The target is elongation factor 1-beta from a Candidatus Aenigmatarchaeota archaeon.

Target sequence: MGDVAVSLKIMPESPDTDLEKIKEDISKKIEIKDSKIEPLAFGLKALKILIIIPDEGMKNIENEIRSIDGISEVEIESSTVV

Starting minibinder: PEYRFVHYRRGRRPMIRRILRRERRRLARKLGADTPEGRVRFEAAYRENSRAVEAFFAADDADAWAAEVLDRLRQ

Predicted structure:
């Protein structure tokens, strides 16, 4: 039974969506170890986060984050055992 | 420290691609692409944004970034 570090990419619903607010809302559910905002195109930006969760949490993490207002898509990019 | 990353969904991202198509259409409308002059402006803007989309889907630096963060946390 161990923990995994998970990197996720989070897409907002619009160019006007406040990614700092979304980051704050995620932080209420889970500690963000680091994050960065990457420009995408057409005025959109993506939020990348790194979190550490128990392995059992992997199956639910996308849906937990997707439930936050303003998020259009959540994708796990990669994970590693820590 | 060496990390063994498991990668997910590196191929198709249909929801993200749908969002990008919607934003492309909004750009075309904003720039008046239904006129000859607007189409020239739209095509120039679209070319720049297409490069950004290609870079976004081609880039996969998640492992390097994650490793740097994890190394810092171990300090």
């Amino acid at each position: 039974m161990g923990d995994v570090a998970v990197s996720l990419k989070i897409m907002p619903e619009s160019p006007d969506t406040d990614l700092e607010k979304i980051k704050e809302d995620i932080s209420k559910k889970i500690e963000i170890k680091d994050s960065k905002i990457e420009p995408l195109a057409f005025g959109l930006k993506a939020l990348k986060i790194l979190i550490i969760i128990p392995d059992e949490g992997m199956k639910n993490i996308e849906n937990e984050i997707r439930s936050i207002d303003g998020i259009s898509e959540v994708e796990i990019e990669s994970s590693t055992v820590v | 420290p060496e990390y063994r990353f498991v990668h997910y969904r590196r191929g198709r991202r249909p929801m993200i691609r749908r969002i990008l198509r919607r934003e492309r259409r909004r750009l075309a409308r904003k720039l008046g692409a239904d006129t000859p002059e607007g189409r020239v402006r739209f095509e120039a803007a679209y070319r720049e944004n297409s490069r950004a989309v290609e870079a976004f889907f081609a880039a996969d630096d998640a492992d390097a970034w994650a490793a740097e963060v994890l190394d810092r946390l171990r300090q």

Every structure here, and every verdict on binding, is computed rather than measured.

## Mutant 1

According to the prediction, the Asn49→Trp, Leu70→Phe variant binds worse than the starting design, our first incumbent. In helix 2, Trp49 reaches the target's Leu44 but gives up a hydrogen bond to its Phe42 backbone. In helix 3, Phe70 trades target Leu50 for Ile52. Either swap could be responsible.

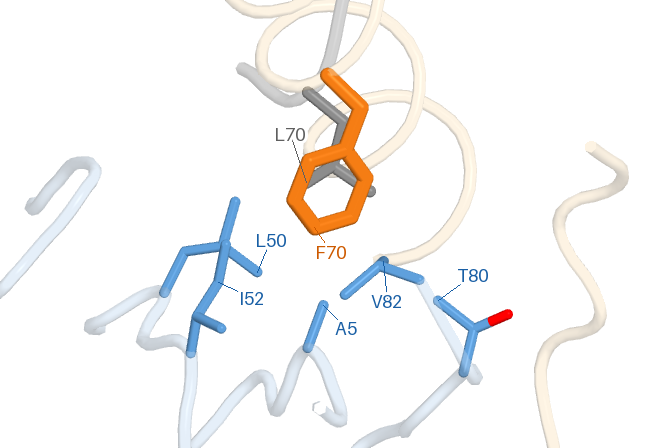
Leu70→Phe is shown near target Ala5, Leu50, Ile52 and Val82, with the old side chain gray, the new one orange and target residues blue. Each close-up shows one of several predicted models, with close polar atoms joined by dashes; only those that persist from model to model count as bonds in the text.

## Mutant 2

For the binder carrying Asp61→Pro and Leu73→Met, predicted association is strongly disfavored relative to the incumbent. Loop residue Asp61 grazes target Lys48, and Leu73 in helix 3 rests against target Lys33. The mutant cannot be placed reliably on the target, so there are no new contacts to explain the loss.

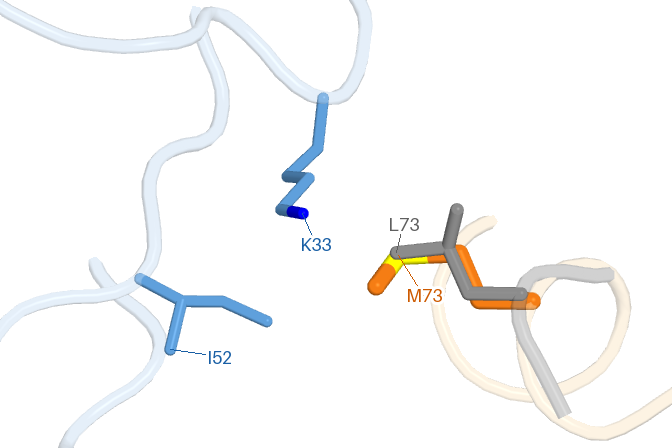
Leu73→Met is shown with target Lys33 and Ile52.

## Mutant 3

After Arg9→Phe and Asn49→Tyr, the binder is expected to match the incumbent's affinity. Loop residue Arg9 only brushes target Glu75, and Phe9 finds no lasting partner. Like tryptophan, Tyr49 gains target Leu44 and loses the backbone hydrogen bond, so losing that bond need not be costly.

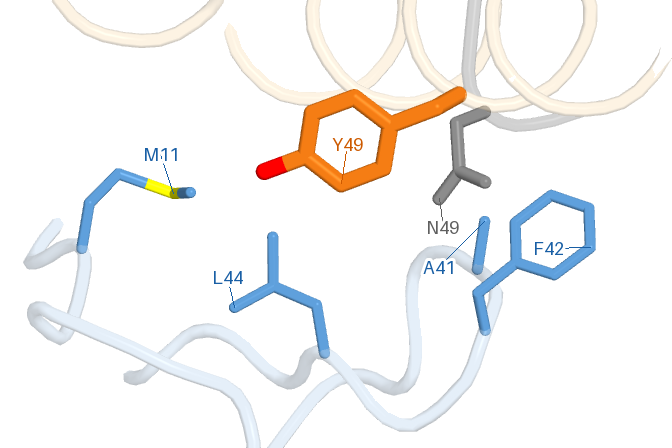
Asn49→Tyr is overlaid near target Ala41, Phe42 and Leu44.

## Mutant 4

Applied to the incumbent, Tyr8→His and Asn49→Gln strongly favor binding in the model. Both swaps carry forward into a new incumbent.

In the binder's opening loop, His8 keeps tyrosine's hydrogen bonds to target Glu77 and Ser79 while letting go of Met58. Gln49, a longer amide, still bonds to the backbone of target Phe42 but leaves Ala41. Further along helix 2, Val53, Phe56 and Phe57 gain contacts with target Phe42, Ala46 and Met11, respectively. The helix may be seated better, though neither swap can be credited alone.

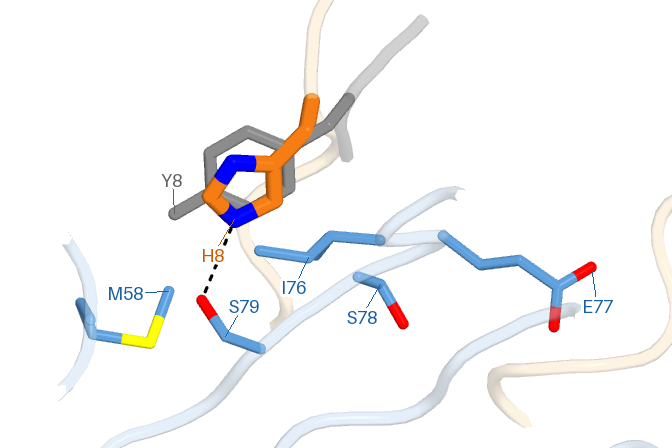
Tyr8→His is shown with target Met58 and Ile76 through Ser79.

## Mutant 5

With Val53→Thr and Ala66→Glu, the binder is predicted to grip far worse than the incumbent. Thr53 exchanges valine's packing against target Phe42 for a hydrogen bond to the Leu40 backbone. In helix 3, where Ala66 just grazes target Leu50, Glu66 bonds to target Ser7 and Ser78 but sits near the negative Glu77. The binder shifts and its opening loop loses contacts. Repulsion and lost hydrophobic packing may outweigh the new bonds.

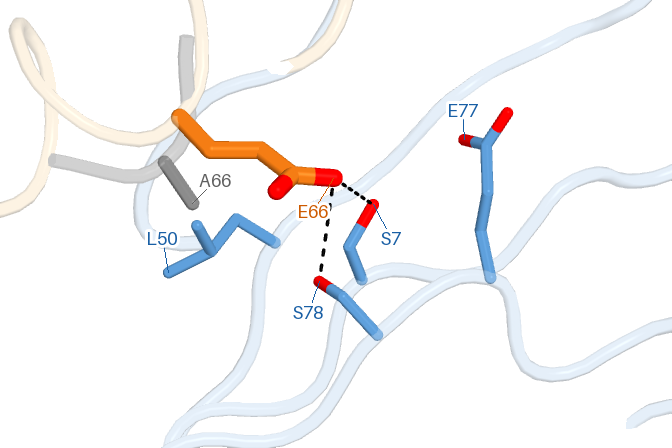
Ala66→Glu is shown with target Ser7, Leu50, Glu77 and Ser78.

## Mutant 6

When Leu20→Phe and Val53→Ile enter the incumbent, computed binding is greatly weakened. Both positions still touch target Phe42, and Phe20, in helix 1, adds the neighboring Ala41. The contacts do not explain the drop.

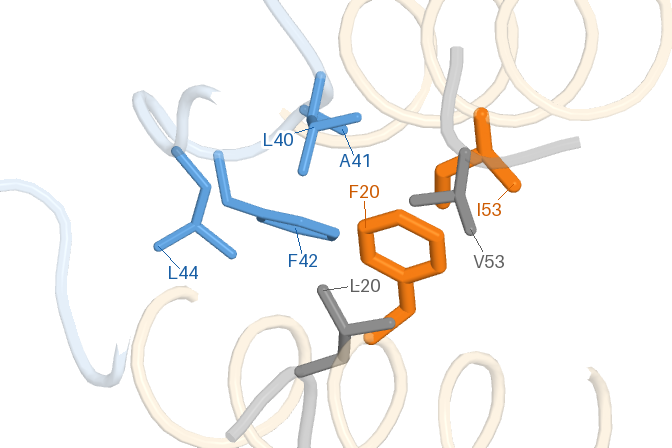
Leu20→Phe and Val53→Ile appear beside target Leu40, Ala41, Phe42 and Leu44.

## Mutant 7

The prediction has the Gln49→Trp, Val53→Phe variant binding far worse than the incumbent. Trp49 spreads over target Ala41, Phe42 and Leu44 without glutamine's hydrogen bond, while Phe53 moves from target Phe42 to Met11 and Leu40. The binder's Leu20, Glu23 and Tyr46 also lose target Phe42, suggesting that two large rings disturb the fit around it.

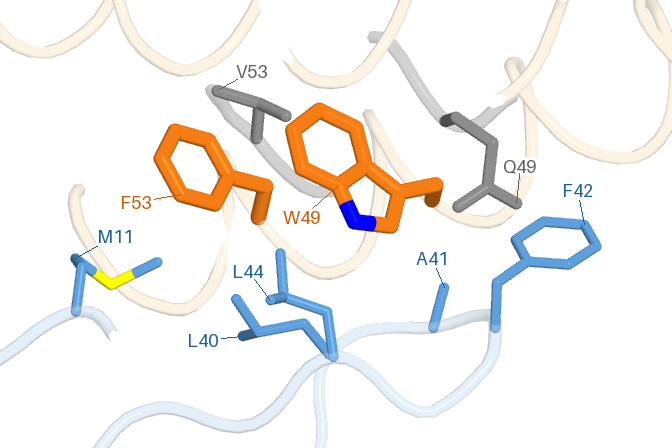
Gln49→Trp and Val53→Phe appear with target Met11, Leu40, Phe42 and Leu44.

## Mutant 8

For the binder carrying Phe5→Leu and Tyr46→Arg, modelled association is disfavored relative to the incumbent. Phe5 lies across target Ser78 and Thr80, whereas leucine only skims Ser78, and its loop loses backbone hydrogen bonds to target Glu77 and Thr80. In helix 2, Arg46 drops tyrosine's contact with target Phe42. Either missing ring could matter.

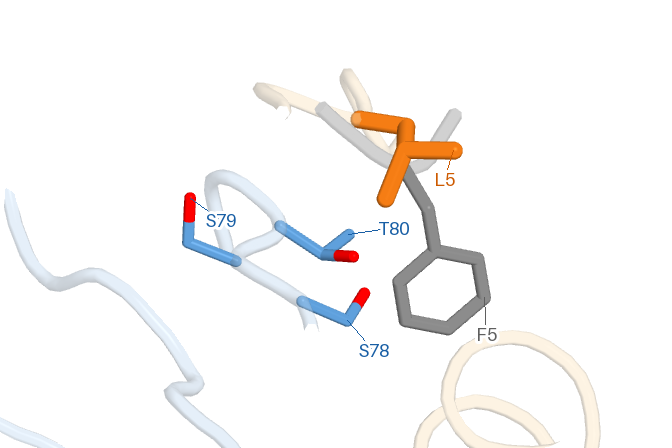
Phe5→Leu is shown with target Ser78, Ser79 and Thr80.

## Mutant 9

After Arg22→Val and Phe56→Met, the binder shows a large predicted loss in affinity against the incumbent. Valine's side chain cannot make Arg22's hydrogen bond from helix 1 to the backbone of target Glu13. Phe56 spans target Lys9, Leu40 and Ala46, but Met56 keeps only Leu40. A flexible chain may be a poor substitute for that broad ring.

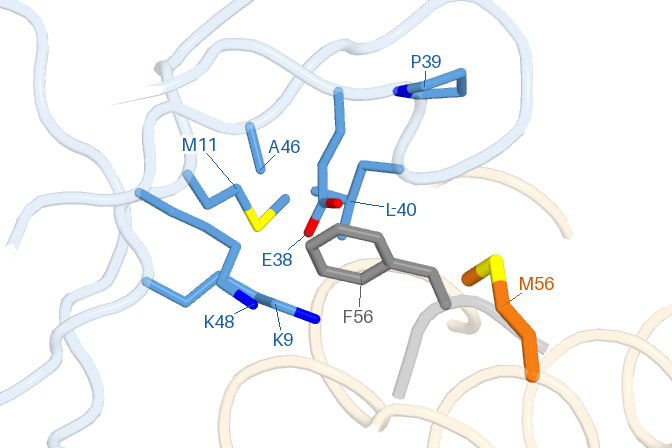
Phe56→Met is shown with target Lys9, Leu40 and Ala46.

## Mutant 10

Applied to the incumbent, Met15→Val and Glu23→Ala are computed to be binding-neutral. Both shorten helix 1 side chains. Val15 still touches target Glu73 but loses a backbone hydrogen bond to it, along with the Ser72 contact. Ala23 keeps target Phe42 and releases Pro15. New contacts from the binder's Arg18, Ile19 and Arg22 may compensate.

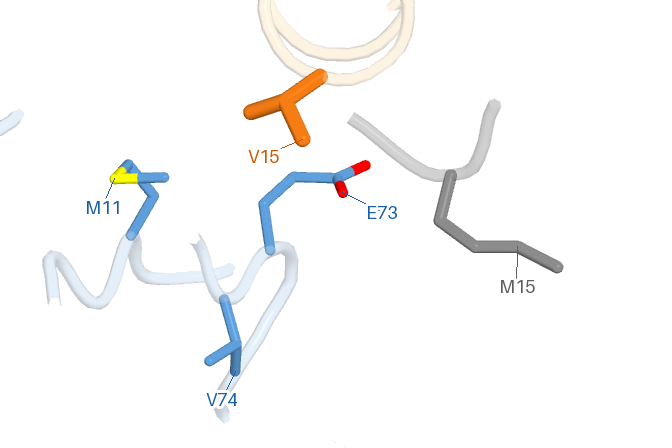
Met15→Val is overlaid near target Met11, Glu73 and Val74.

## Mutant 11

With Phe5→Thr and Met15→Arg, the binder's modelled grip is worse than the incumbent's. Arg15 replaces methionine's packing with a salt bridge to target Glu73, but also approaches the target's positive Arg66. Thr5 touches target Ser79 instead of Ser78 and Thr80, and the loop again loses its hydrogen bond to Thr80. That repetition suggests Phe5 helps hold the loop in place.

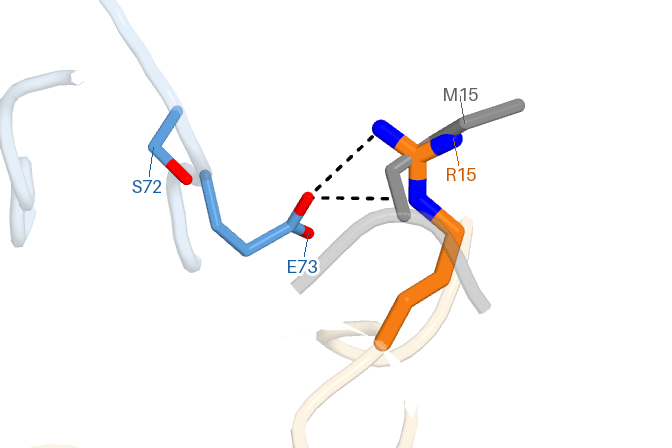
Met15→Arg is overlaid near target Ser72 and Glu73.

## Mutant 12

When Ile19→Phe and Tyr46→Phe enter the incumbent, predicted binding is essentially unchanged. Phe19 leaves target Glu13 for the hydrophobic Met11, Leu40, Phe42 and Leu44, yet the extra packing brings no net gain. Phe46 keeps tyrosine's contact with target Phe42, so the hydroxyl looks dispensable.

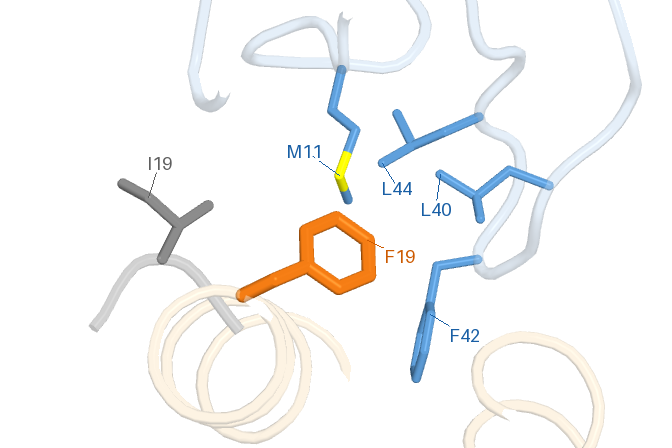
Ile19→Phe is overlaid near target Met11, Leu40, Phe42 and Leu44.

## Mutant 13

According to the prediction, the Val6→Leu, Met15→Phe variant binds worse than the incumbent. Leu6 preserves the backbone pairing with target Ser79. Phe15 leaves target Ser72 for Met11 and Glu75, and touches Glu73 without the former hydrogen bond. The cost may lie elsewhere: binder His8 loses its backbone bond to target Glu77, and binder Phe56 and Phe57 lose packing.

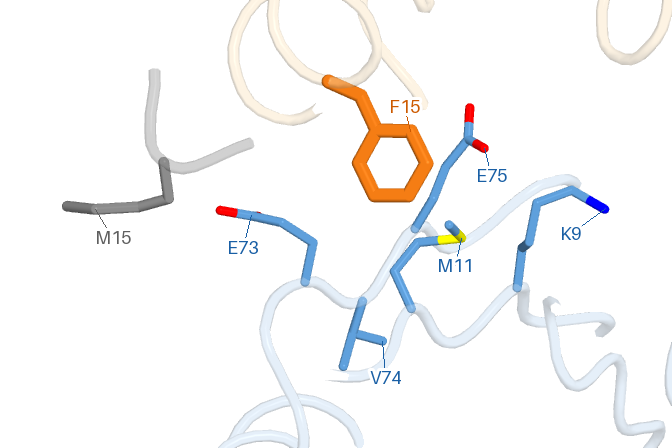
Met15→Phe is overlaid near target Met11, Glu73 and Glu75.

## Mutant 14

For the binder carrying Glu23→Gln and Ala66→Met, predicted association is favored over the incumbent, which it now replaces.

Where alanine hardly reaches target Leu50, Met66 lies against Ala5, Val6, Ser7, Leu50, Ser78 and Ser79 on the target's strands. A long, uncharged side chain plausibly fills this space without the repulsion glutamate meets. Meanwhile, Gln23 moves from target Pro15 and Phe42 to Leu44, so the gain belongs to the pair.

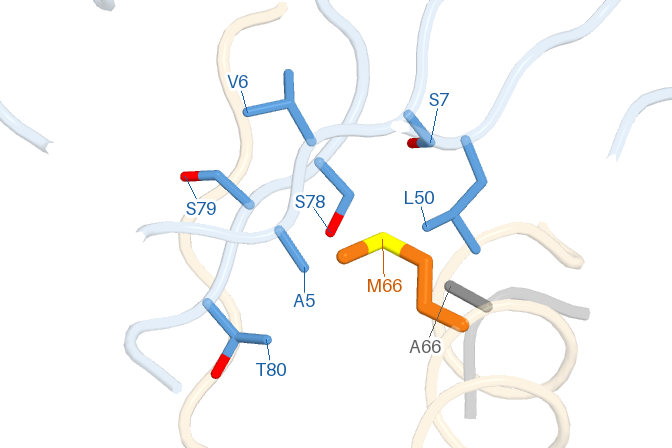
Ala66→Met is shown with target Ala5, Ser7, Leu50 and Ser78.

## Mutant 15

After Val6→Ile and Arg26→Trp, expected affinity is level with the new incumbent's. Ile6 retains the bond to target Ser79, which uses only backbone atoms. In helix 1, Trp26 keeps arginine's contact with target Pro15, adds Ser14 and hydrogen-bonds to Asp16. Covering more of this target loop brings no evident benefit.

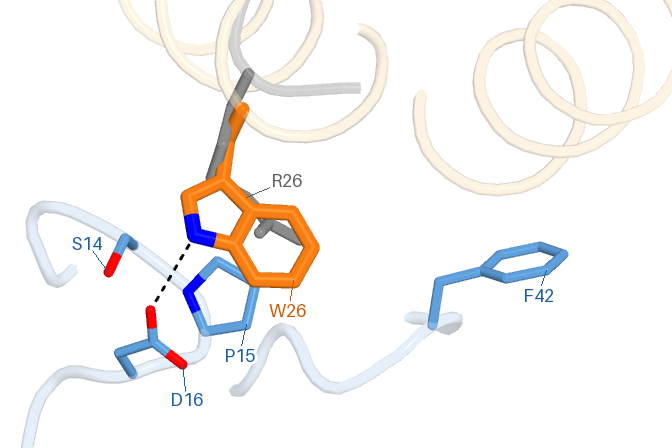
Arg26→Trp is shown with target Ser14, Pro15 and Asp16.

## Mutant 16

Applied to the incumbent, Val6→Ile and Ala52→Ser are binding-neutral in the model. The backbone bond to target Ser79 again survives. In helix 2, Ala52 rests on target Leu40, while the more polar serine only brushes Leu40 and Ala41, apparently at little cost.

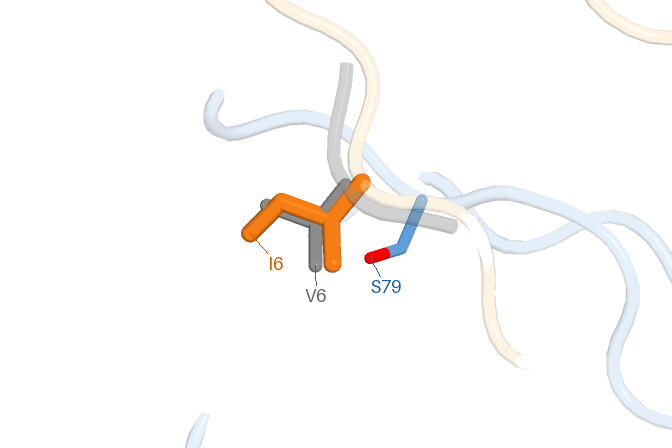
Val6→Ile is shown with target Ser79.

## Mutant 17

With Ala52→Ser and Ala58→Glu, the binder is predicted to grip about as well as the incumbent, which stays. Ser52 again loosens the contact with target Leu40. Position 58 in helix 2 has no consistent target partner before or after, which may be why it tolerates a charge.

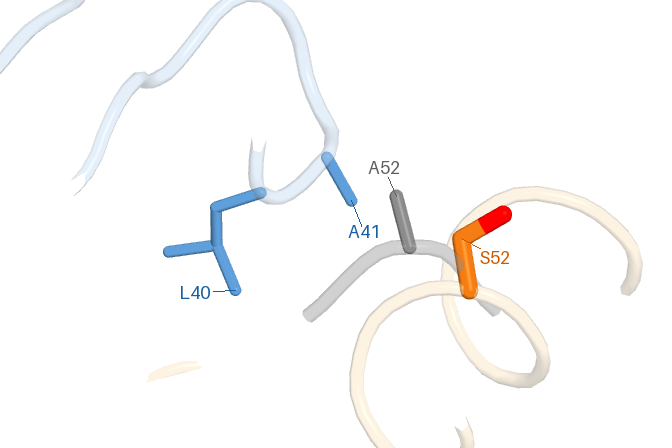
Ala52→Ser is shown with target Leu40 and Ala41.

## The final design

The overall best is mutant 14, which carries Tyr8→His, Glu23→Gln, Asn49→Gln and Ala66→Met. It is predicted to bind far better than the start, with a confidently modelled interface.

Final sequence: PEYRFVHHRRGRRPMIRRILRRQRRRLARKLGADTPEGRVRFEAAYREQSRAVEAFFAADDADAWMAEVLDRLRQ

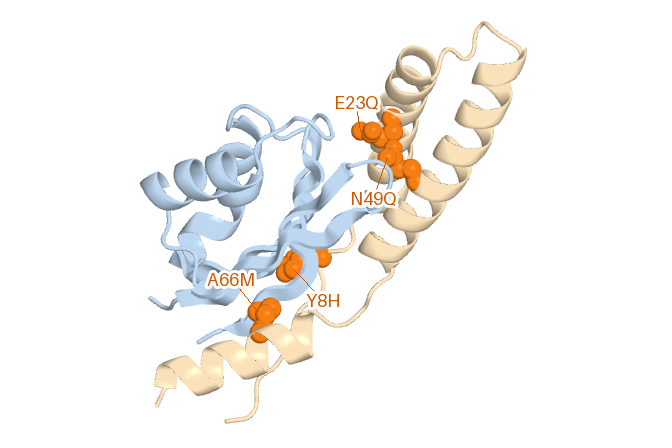
The final complex shows the target in pale blue and the binder in pale orange, with changed side chains as orange spheres.

## What this target wants

The predictions favor an opening loop that pairs its backbone with the target strand from Glu77 to Thr80, with phenylalanine at binder position 5, valine or isoleucine at 6 and histidine at 8. Around target Leu40 to Leu44, they favor a ring at binder position 46, a hydrogen-bonding glutamine at 49, valine at 53 and phenylalanine at 56. They also favor a long, uncharged methionine at 66 against the target's strands, together with glutamine at 23. Binder Trp65 packs broadly too, though no swap tests it.

Because all swaps come in pairs, single-position lessons are inferences. Still, the predictions argue against replacing binder Phe5 or Val53, and against tryptophan at 49, arginine or phenylalanine at 15, and a negative charge at 66 beside target Glu77.